Student: How can an antibody cover a strand-rich surface where hydrophobic side chains sit among charges and polar backbone groups? That is the problem posed by this cyanobacterial Ser-Thr-rich glycosyl-phosphatidyl-inositol-anchored membrane family protein.

The target, possibly a single domain, is: MENDKSANLTIEALPDTQPPLVKVISPNGGEILKVGDWVTIMWKSLDNVEIVEHRVRISRQGQNGTFAPIVKGLDGDDMSYDWQVTGPGTSKAVIQVVAFDAAGNRGFDNSDTPFIIQP

The starting Fv is: VH: QVQLVQSGPEVKKPGTSMKISCKASGFDFAGYIIQWVRQARGQRLEWIGWIVPGYDFTNYAQKFQERVTITRDMSTSTAYMELSSLRSEDTAVYYCAANLVALQYLLYWGQGTLVTVSS VL: DIQMTQSPSSLSASVGDRVTITCRASQSVNGLFNWYQQKPGRAPKLLIYAVSNLQSGVPSRFSGSGSGTDFTLTISSLQPEDFATYYCQQSSKGRITFGQGTKLEIK

Folding the sequences together gives this model.
Amino acid sequence: MENDKSANLTIEALPDTQPPLVKVISPNGGEILKVGDWVTIMWKSLDNVEIVEHRVRISRQGQNGTFAPIVKGLDGDDMSYDWQVTGPGTSKAVIQVVAFDAAGNRGFDNSDTPFIIQP
Amino acid sequence: QVQLVQSGPEVKKPGTSMKISCKASGFDFAGYIIQWVRQARGQRLEWIGWIVPGYDFTNYAQKFQERVTITRDMSTSTAYMELSSLRSEDTAVYYCAANLVALQYLLYWGQGTLVTVSS
Amino acid sequence: DIQMTQSPSSLSASVGDRVTITCRASQSVNGLFNWYQQKPGRAPKLLIYAVSNLQSGVPSRFSGSGSGTDFTLTISSLQPEDFATYYCQQSSKGRITFGQGTKLEIK
């Protein structure tokens, strides 16, 4: 005779594997900026778990170029960064914002189209 | 050719709400920020908040966070600012203004809308 | 939010005078700092953006300087049309604060 007791398996909560959703708002394409200008990089990020860090990166060779860091260690609540535009100049600048959640997932977004940095 | 045209003056009773429109022309509405600023008689300019119409993305001054809602209609290139639970201290001229998203200075200004809250 | 304190609150001056208005931020705003002119019954008008850049159509007698927390607007030789109220403004992290204004009156 099988168990007179029906055993229900404990249902564990599944780990959150969904990355943060990120949207770059500015610079997002077509802007003309100069090295030394102060601008505000803006983004929106959302996740169903806590976002713990943002990083901002730049490519000077378009969407498929190499992304170099602008800043790391921004708070999970930050949605902007005051940037003094760095050189060298380019006609193919793209900003990337990266978000990390508490589970170690990452999401990102790039500027929709390139913008210009003048020397 | 850039214009921001605001709705006309309003007289309101305390405890009610008001909603002001700001119709934009002569620029790409999606690519700008629409700012809201007020000025009571003899007082400083006071920032209320802004919207990025292209992303329906808002930011509010802490003082107004609980009472203000900023919205937009992309089809008419119009922004709206609604302030609820009006008090006599809310009597002011309300301005909309516009700037490019990356550049945080108020370049274009509407004509202002006088809102009077009489108790 | 960052507080902006202007000095003086008002001043009287004559045509031809050199006028200086100062603004101090409660914390650094870097180069995200601007000046506006407002005449009675009119919307403010951008004068100077990013500390020292004159907006198109602004006469060269206006100049701006400063850095960090301390900023100055100078009018080198006051003209009759310069009698107005002047406001400083910061926009660090996309959040805006204005100074309380400086009313410039004819003597």

Tutor: Every structure and outcome here is computed, and none has been checked by experiment. H: and L: mark the antibody's heavy and light chains, each numbered sequentially; target residues have no prefix. Each candidate is compared with the best design so far, the parent sequence.

Student: What happens with H:W50Q in CDR-H2 and L:N30I in CDR-L1?

Tutor: Predicted affinity decreases sharply. H:W50 rests against M42, which glutamine hardly reaches, while L:I30 keeps the W38 contact. L:K93 gains a salt bridge to D78, but L:S92 loses its hydrogen bond to D82. Uncovering methionine is a plausible cost, though neither edit is isolated.

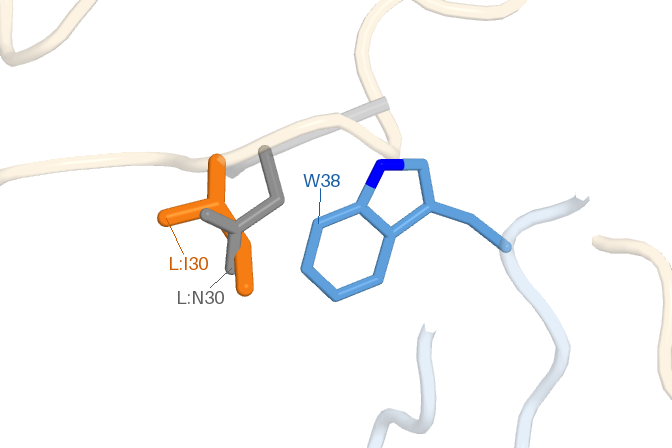
L:N30I beside W38, with the old side chain gray, the new one orange and target residues blue. Only one of the repeated predictions is pictured each time, with dashes for its possible hydrogen bonds; the discussion ignores those that don't recur across predictions.

Student: And H:V101I in CDR-H3?

Tutor: It scores level with the parent sequence and is not kept. The longer branch reaches I25 as well as S26, H:F57 meets M79, and H:Q104 meets T40. However, H:V52 loses its packing against I25, so the changes may offset each other.

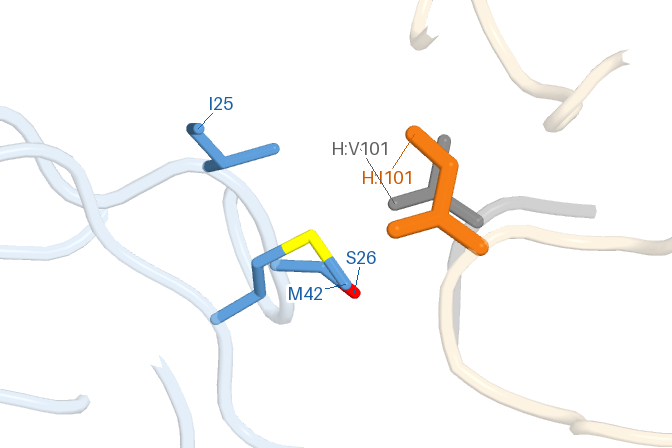
H:V101I with I25, S26 and M42.

Student: What about L:G31W in CDR-L1 with L:S92H in CDR-L3?

Tutor: That candidate is a much poorer predicted binder. Originally, L:G31 grazes W38 and L:S92 hydrogen-bonds to D82. The variant cannot be placed reliably, so crowding by the two rings is only a guess.

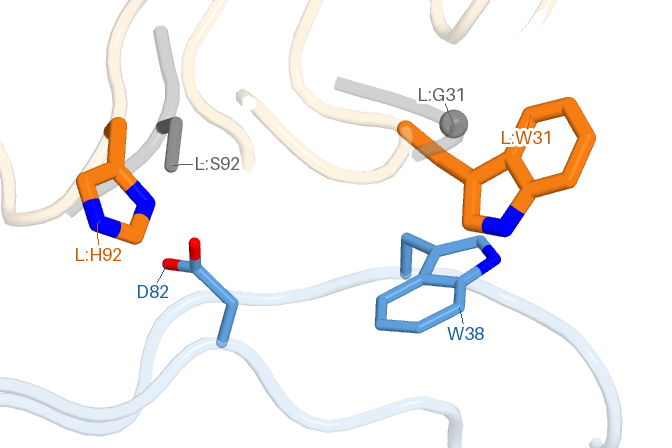
L:S92H and L:G31W with W38 and D82.

Student: Suppose H:V101I comes with its neighbor H:A102V?

Tutor: Predicted affinity increases, and this becomes the parent sequence. H:I101 lies against I25, S26 and M42. H:V102 retains alanine's backbone bond with T40, loses the one to S26, and adds hydrophobic contact with L33 and V39. H:F57 and H:Q104 gain packing, while H:V52 loses some and light-chain bonds to S80 and D82 drop out. Since H:V101I alone is neutral, the new valine probably matters, perhaps jointly with the isoleucine.

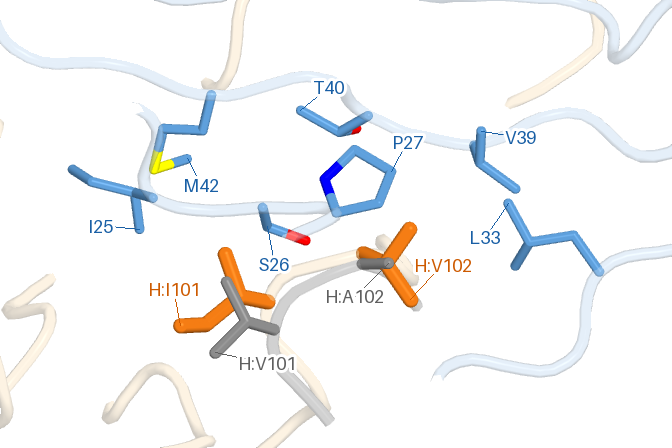
H:A102V and H:V101I with I25, S26, L33, V39, T40 and M42.

Student: How do L:G31P and L:L32D fare in CDR-L1?

Tutor: They are computed to be strongly unfavorable. L:L32 sits against W38 and D82, but the variant has no dependable placement. Aspartate might repel D82 while removing hydrophobic cover, and proline might distort the loop.

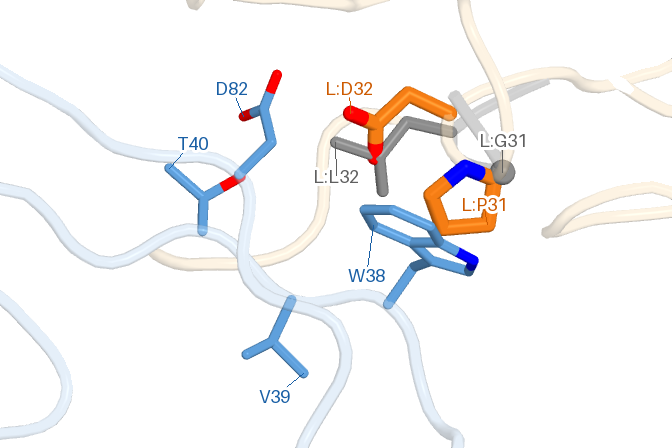
L:L32D and L:G31P, overlaid on the parent sequence's pose, with W38, V39, T40 and D82.

Student: And L:N30L by itself?

Tutor: Predicted affinity is essentially unchanged, so asparagine stays. In this parent sequence it touches W38 and hydrogen-bonds to D82. Leucine keeps only the W38 contact, suggesting that the bond is dispensable.

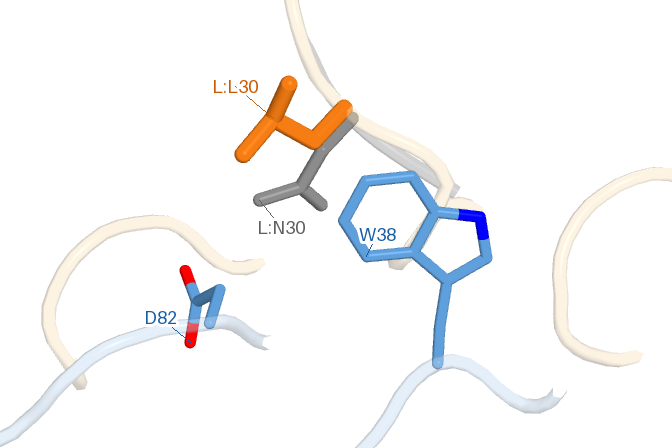
L:N30L with W38 and D82.

Student: What does L:L32I do?

Tutor: It is predicted to boost binding and is carried forward. Both isomers contact W38 and D82, so the contacts do not explain the gain. Branching nearer the backbone may simply fit this surface better.

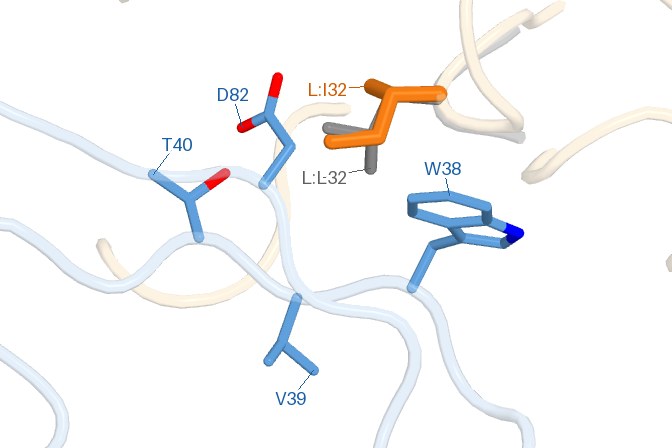
L:L32I with W38, V39, T40 and D82.

Student: What about H:V52F in CDR-H2 with L:G31V?

Tutor: The pair scores far below the parent sequence. H:V52 only brushes I25 and M42, as L:G31 does W38, but light contact need not mean spare room. Both edits add bulk; without a trustworthy model of the complex, the cause stays uncertain.

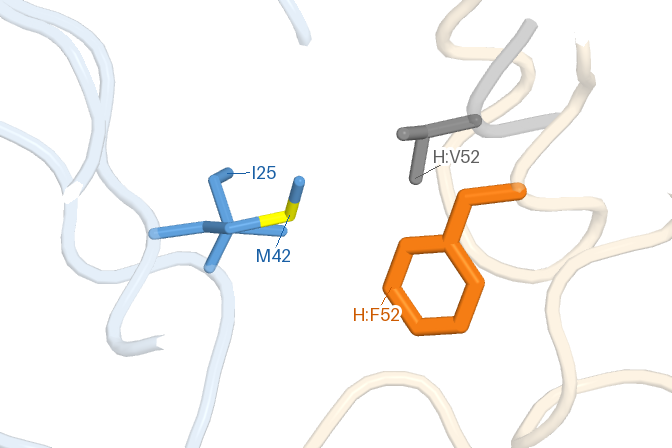
H:V52F with I25 and M42.

Student: And H:F57L in CDR-H2 with L:G31I?

Tutor: They are predicted to diminish binding greatly. The H:F57 ring spans I25, M42, K44 and M79, whereas leucine retains only M42. L:I31 finds no lasting partner, L:N30 loses its D82 bond, and L:I32 leaves W38. Either chain's losses could be responsible.

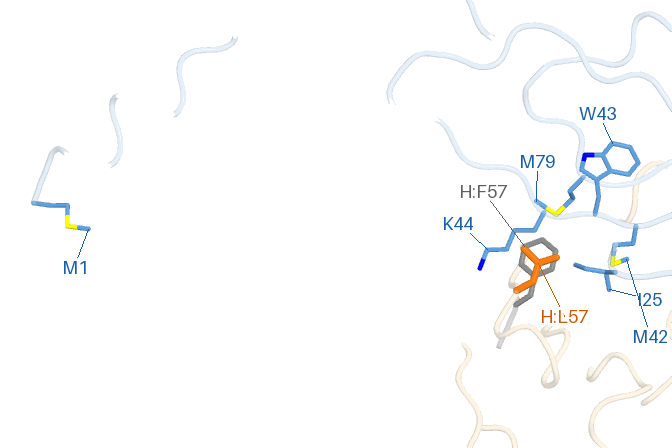
H:F57L with I25, M42, K44 and M79.

Student: What if H:V102A restores alanine alongside L:N30Y?

Tutor: That is a poorer predicted binder. H:V102, which in this parent sequence leans on P27, gives way to a residue keeping only the T40 backbone bond. L:Y30 touches W38 without bonding to D82, and L:I32 loses W38. This fits a useful role for valine, although tyrosine may share the blame.

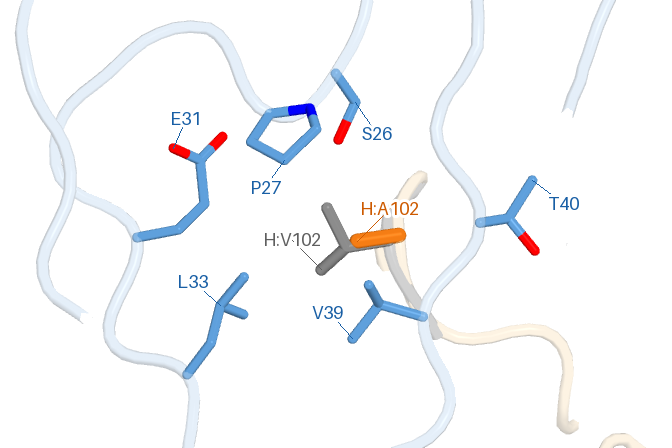
H:V102A with P27, L33, V39 and T40.

Student: How about L:G31R with L:K93Y in CDR-L3?

Tutor: Predicted affinity decreases steeply. L:R31 settles against W38, but L:I32 loses that contact. Tyrosine gives up lysine's salt bridge to D78 and merely skims S80 and D82. Removing a positive charge beside these aspartates could be costly, as could replacing glycine.

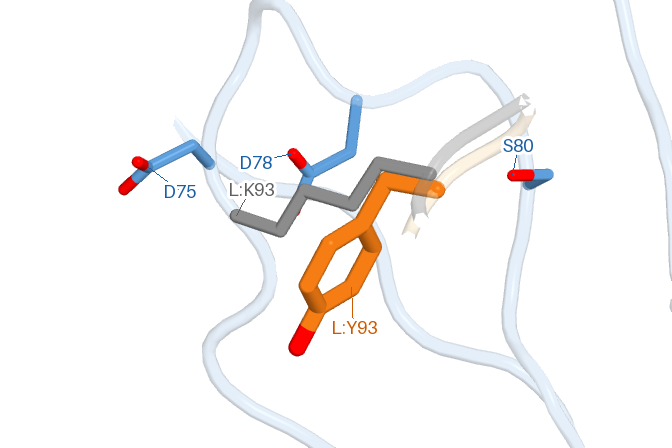
L:K93Y with D75, D78 and S80.

Student: And H:I33Q in CDR-H1 with L:G94A in CDR-L3?

Tutor: The pair is computed to be favorable, and both edits join the parent sequence. H:Q33, like isoleucine, only grazes M42. L:A94 brushes M42 and D82 in addition to glycine's S80. Elsewhere, backbone bonds return from H:V102 to S26 and from L:K93 to S80, and L:N30 packs against D82. The benefit may come indirectly through loop positioning, and neither edit can be credited alone.

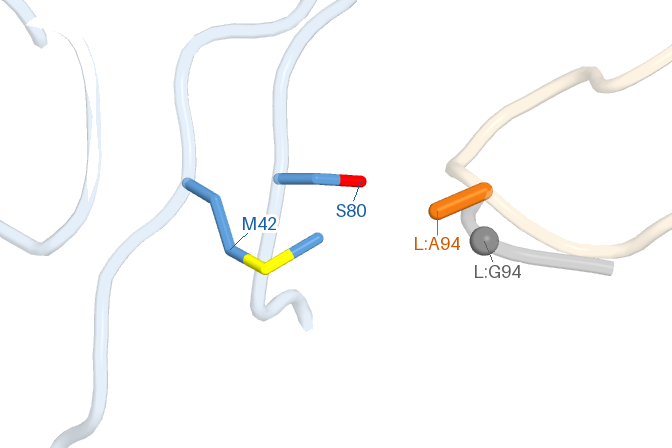
L:G94A with M42 and S80.

Student: What does L:N30L do in this background?

Tutor: It again scores about the same and is not adopted. Leucine keeps W38 but gives up both packing and bonding with D82, while L:I32 loses W38. The contacts leave unclear why this costs so little.

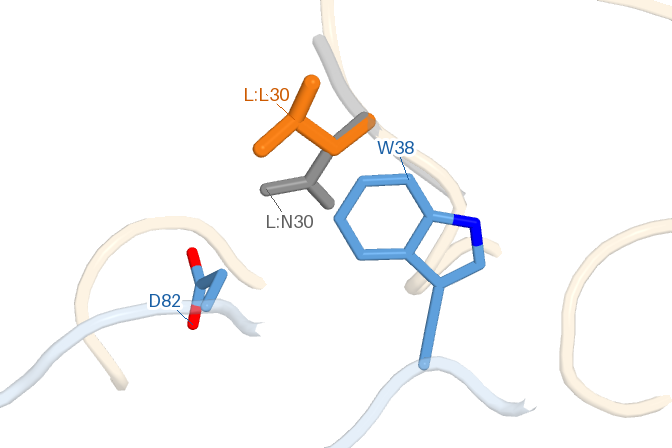
L:N30L beside W38 and D82.

Student: And L:S92K?

Tutor: It is computed to be neutral, so serine remains. Both side chains make only glancing contact with D82. Placing a positive charge near an aspartate does not ensure a salt bridge.

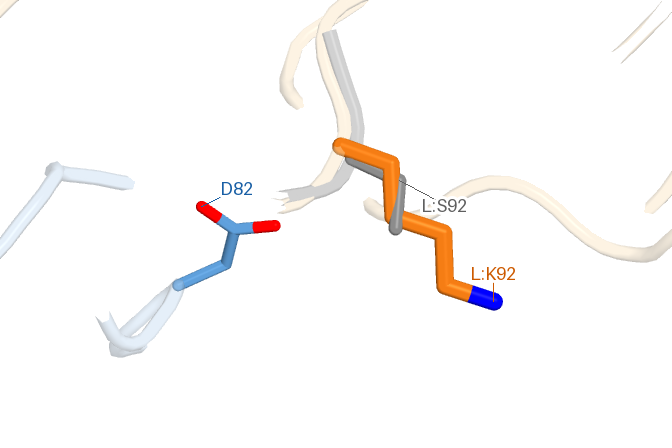
L:S92K with D82.

Student: What about H:G31K in CDR-H1 with L:K93R?

Tutor: Predicted affinity holds steady, and neither edit is kept. Neither H:G31 nor H:K31 engages the target consistently. L:R93 preserves the D78 salt bridge and the backbone bond to D82, losing the one to S80. Retaining the charge may be enough.

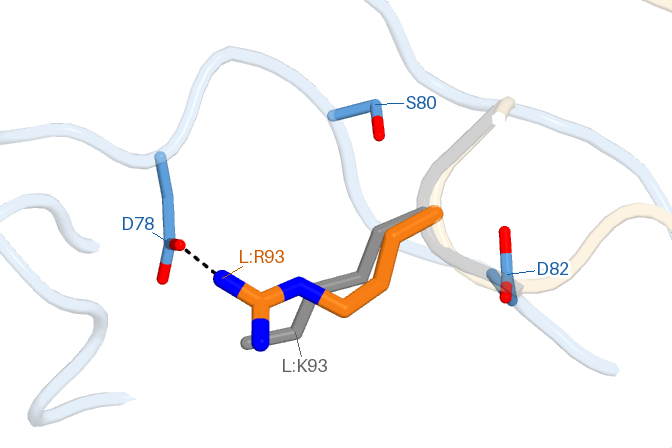
L:K93R with D78, S80 and D82.

Student: Which design comes out best overall?

Tutor: The one carrying H:I33Q, H:V101I, H:A102V, L:L32I and L:G94A. It is a far better predicted binder than the start, with a confidently modelled interface.

Its sequence is: VH: QVQLVQSGPEVKKPGTSMKISCKASGFDFAGYQIQWVRQARGQRLEWIGWIVPGYDFTNYAQKFQERVTITRDMSTSTAYMELSSLRSEDTAVYYCAANLIVLQYLLYWGQGTLVTVSS VL: DIQMTQSPSSLSASVGDRVTITCRASQSVNGIFNWYQQKPGRAPKLLIYAVSNLQSGVPSRFSGSGSGTDFTLTISSLQPEDFATYYCQQSSKARITFGQGTKLEIK

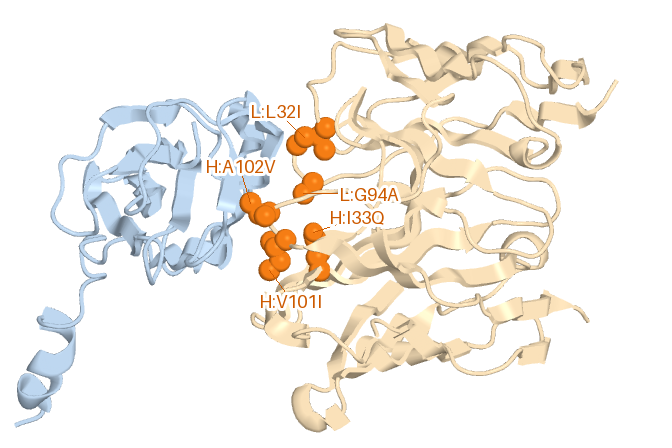
The final complex, with the target pale blue, the binder pale orange and side chains that differ from the start as orange spheres.

Student: So what does this target want from a binder?

Tutor: The predictions favor aromatic cover over I25, M42 and M79 from H:W50 and H:F57. The unedited H:Y55 adds packing and hydrogen bonds alongside. They also favor branched hydrophobic residues: H:I101 together with H:V102, whose backbone bonds to S26 and T40, and L:I32 against W38. At L:K93, lysine or arginine supplies a positive partner for D78. L:N30 tolerates leucine, and L:S92 lysine, without gain.

They argue against shrinking H:W50 or H:F57, enlarging H:V52, placing an acid beside D82, or removing the charge facing D78. Every candidate replacing L:G31 also scores far below its parent sequence. All these warnings come from paired edits, so individual blame is uncertain, but the predictions favor keeping that glycine, the aromatic cover and the salt bridge.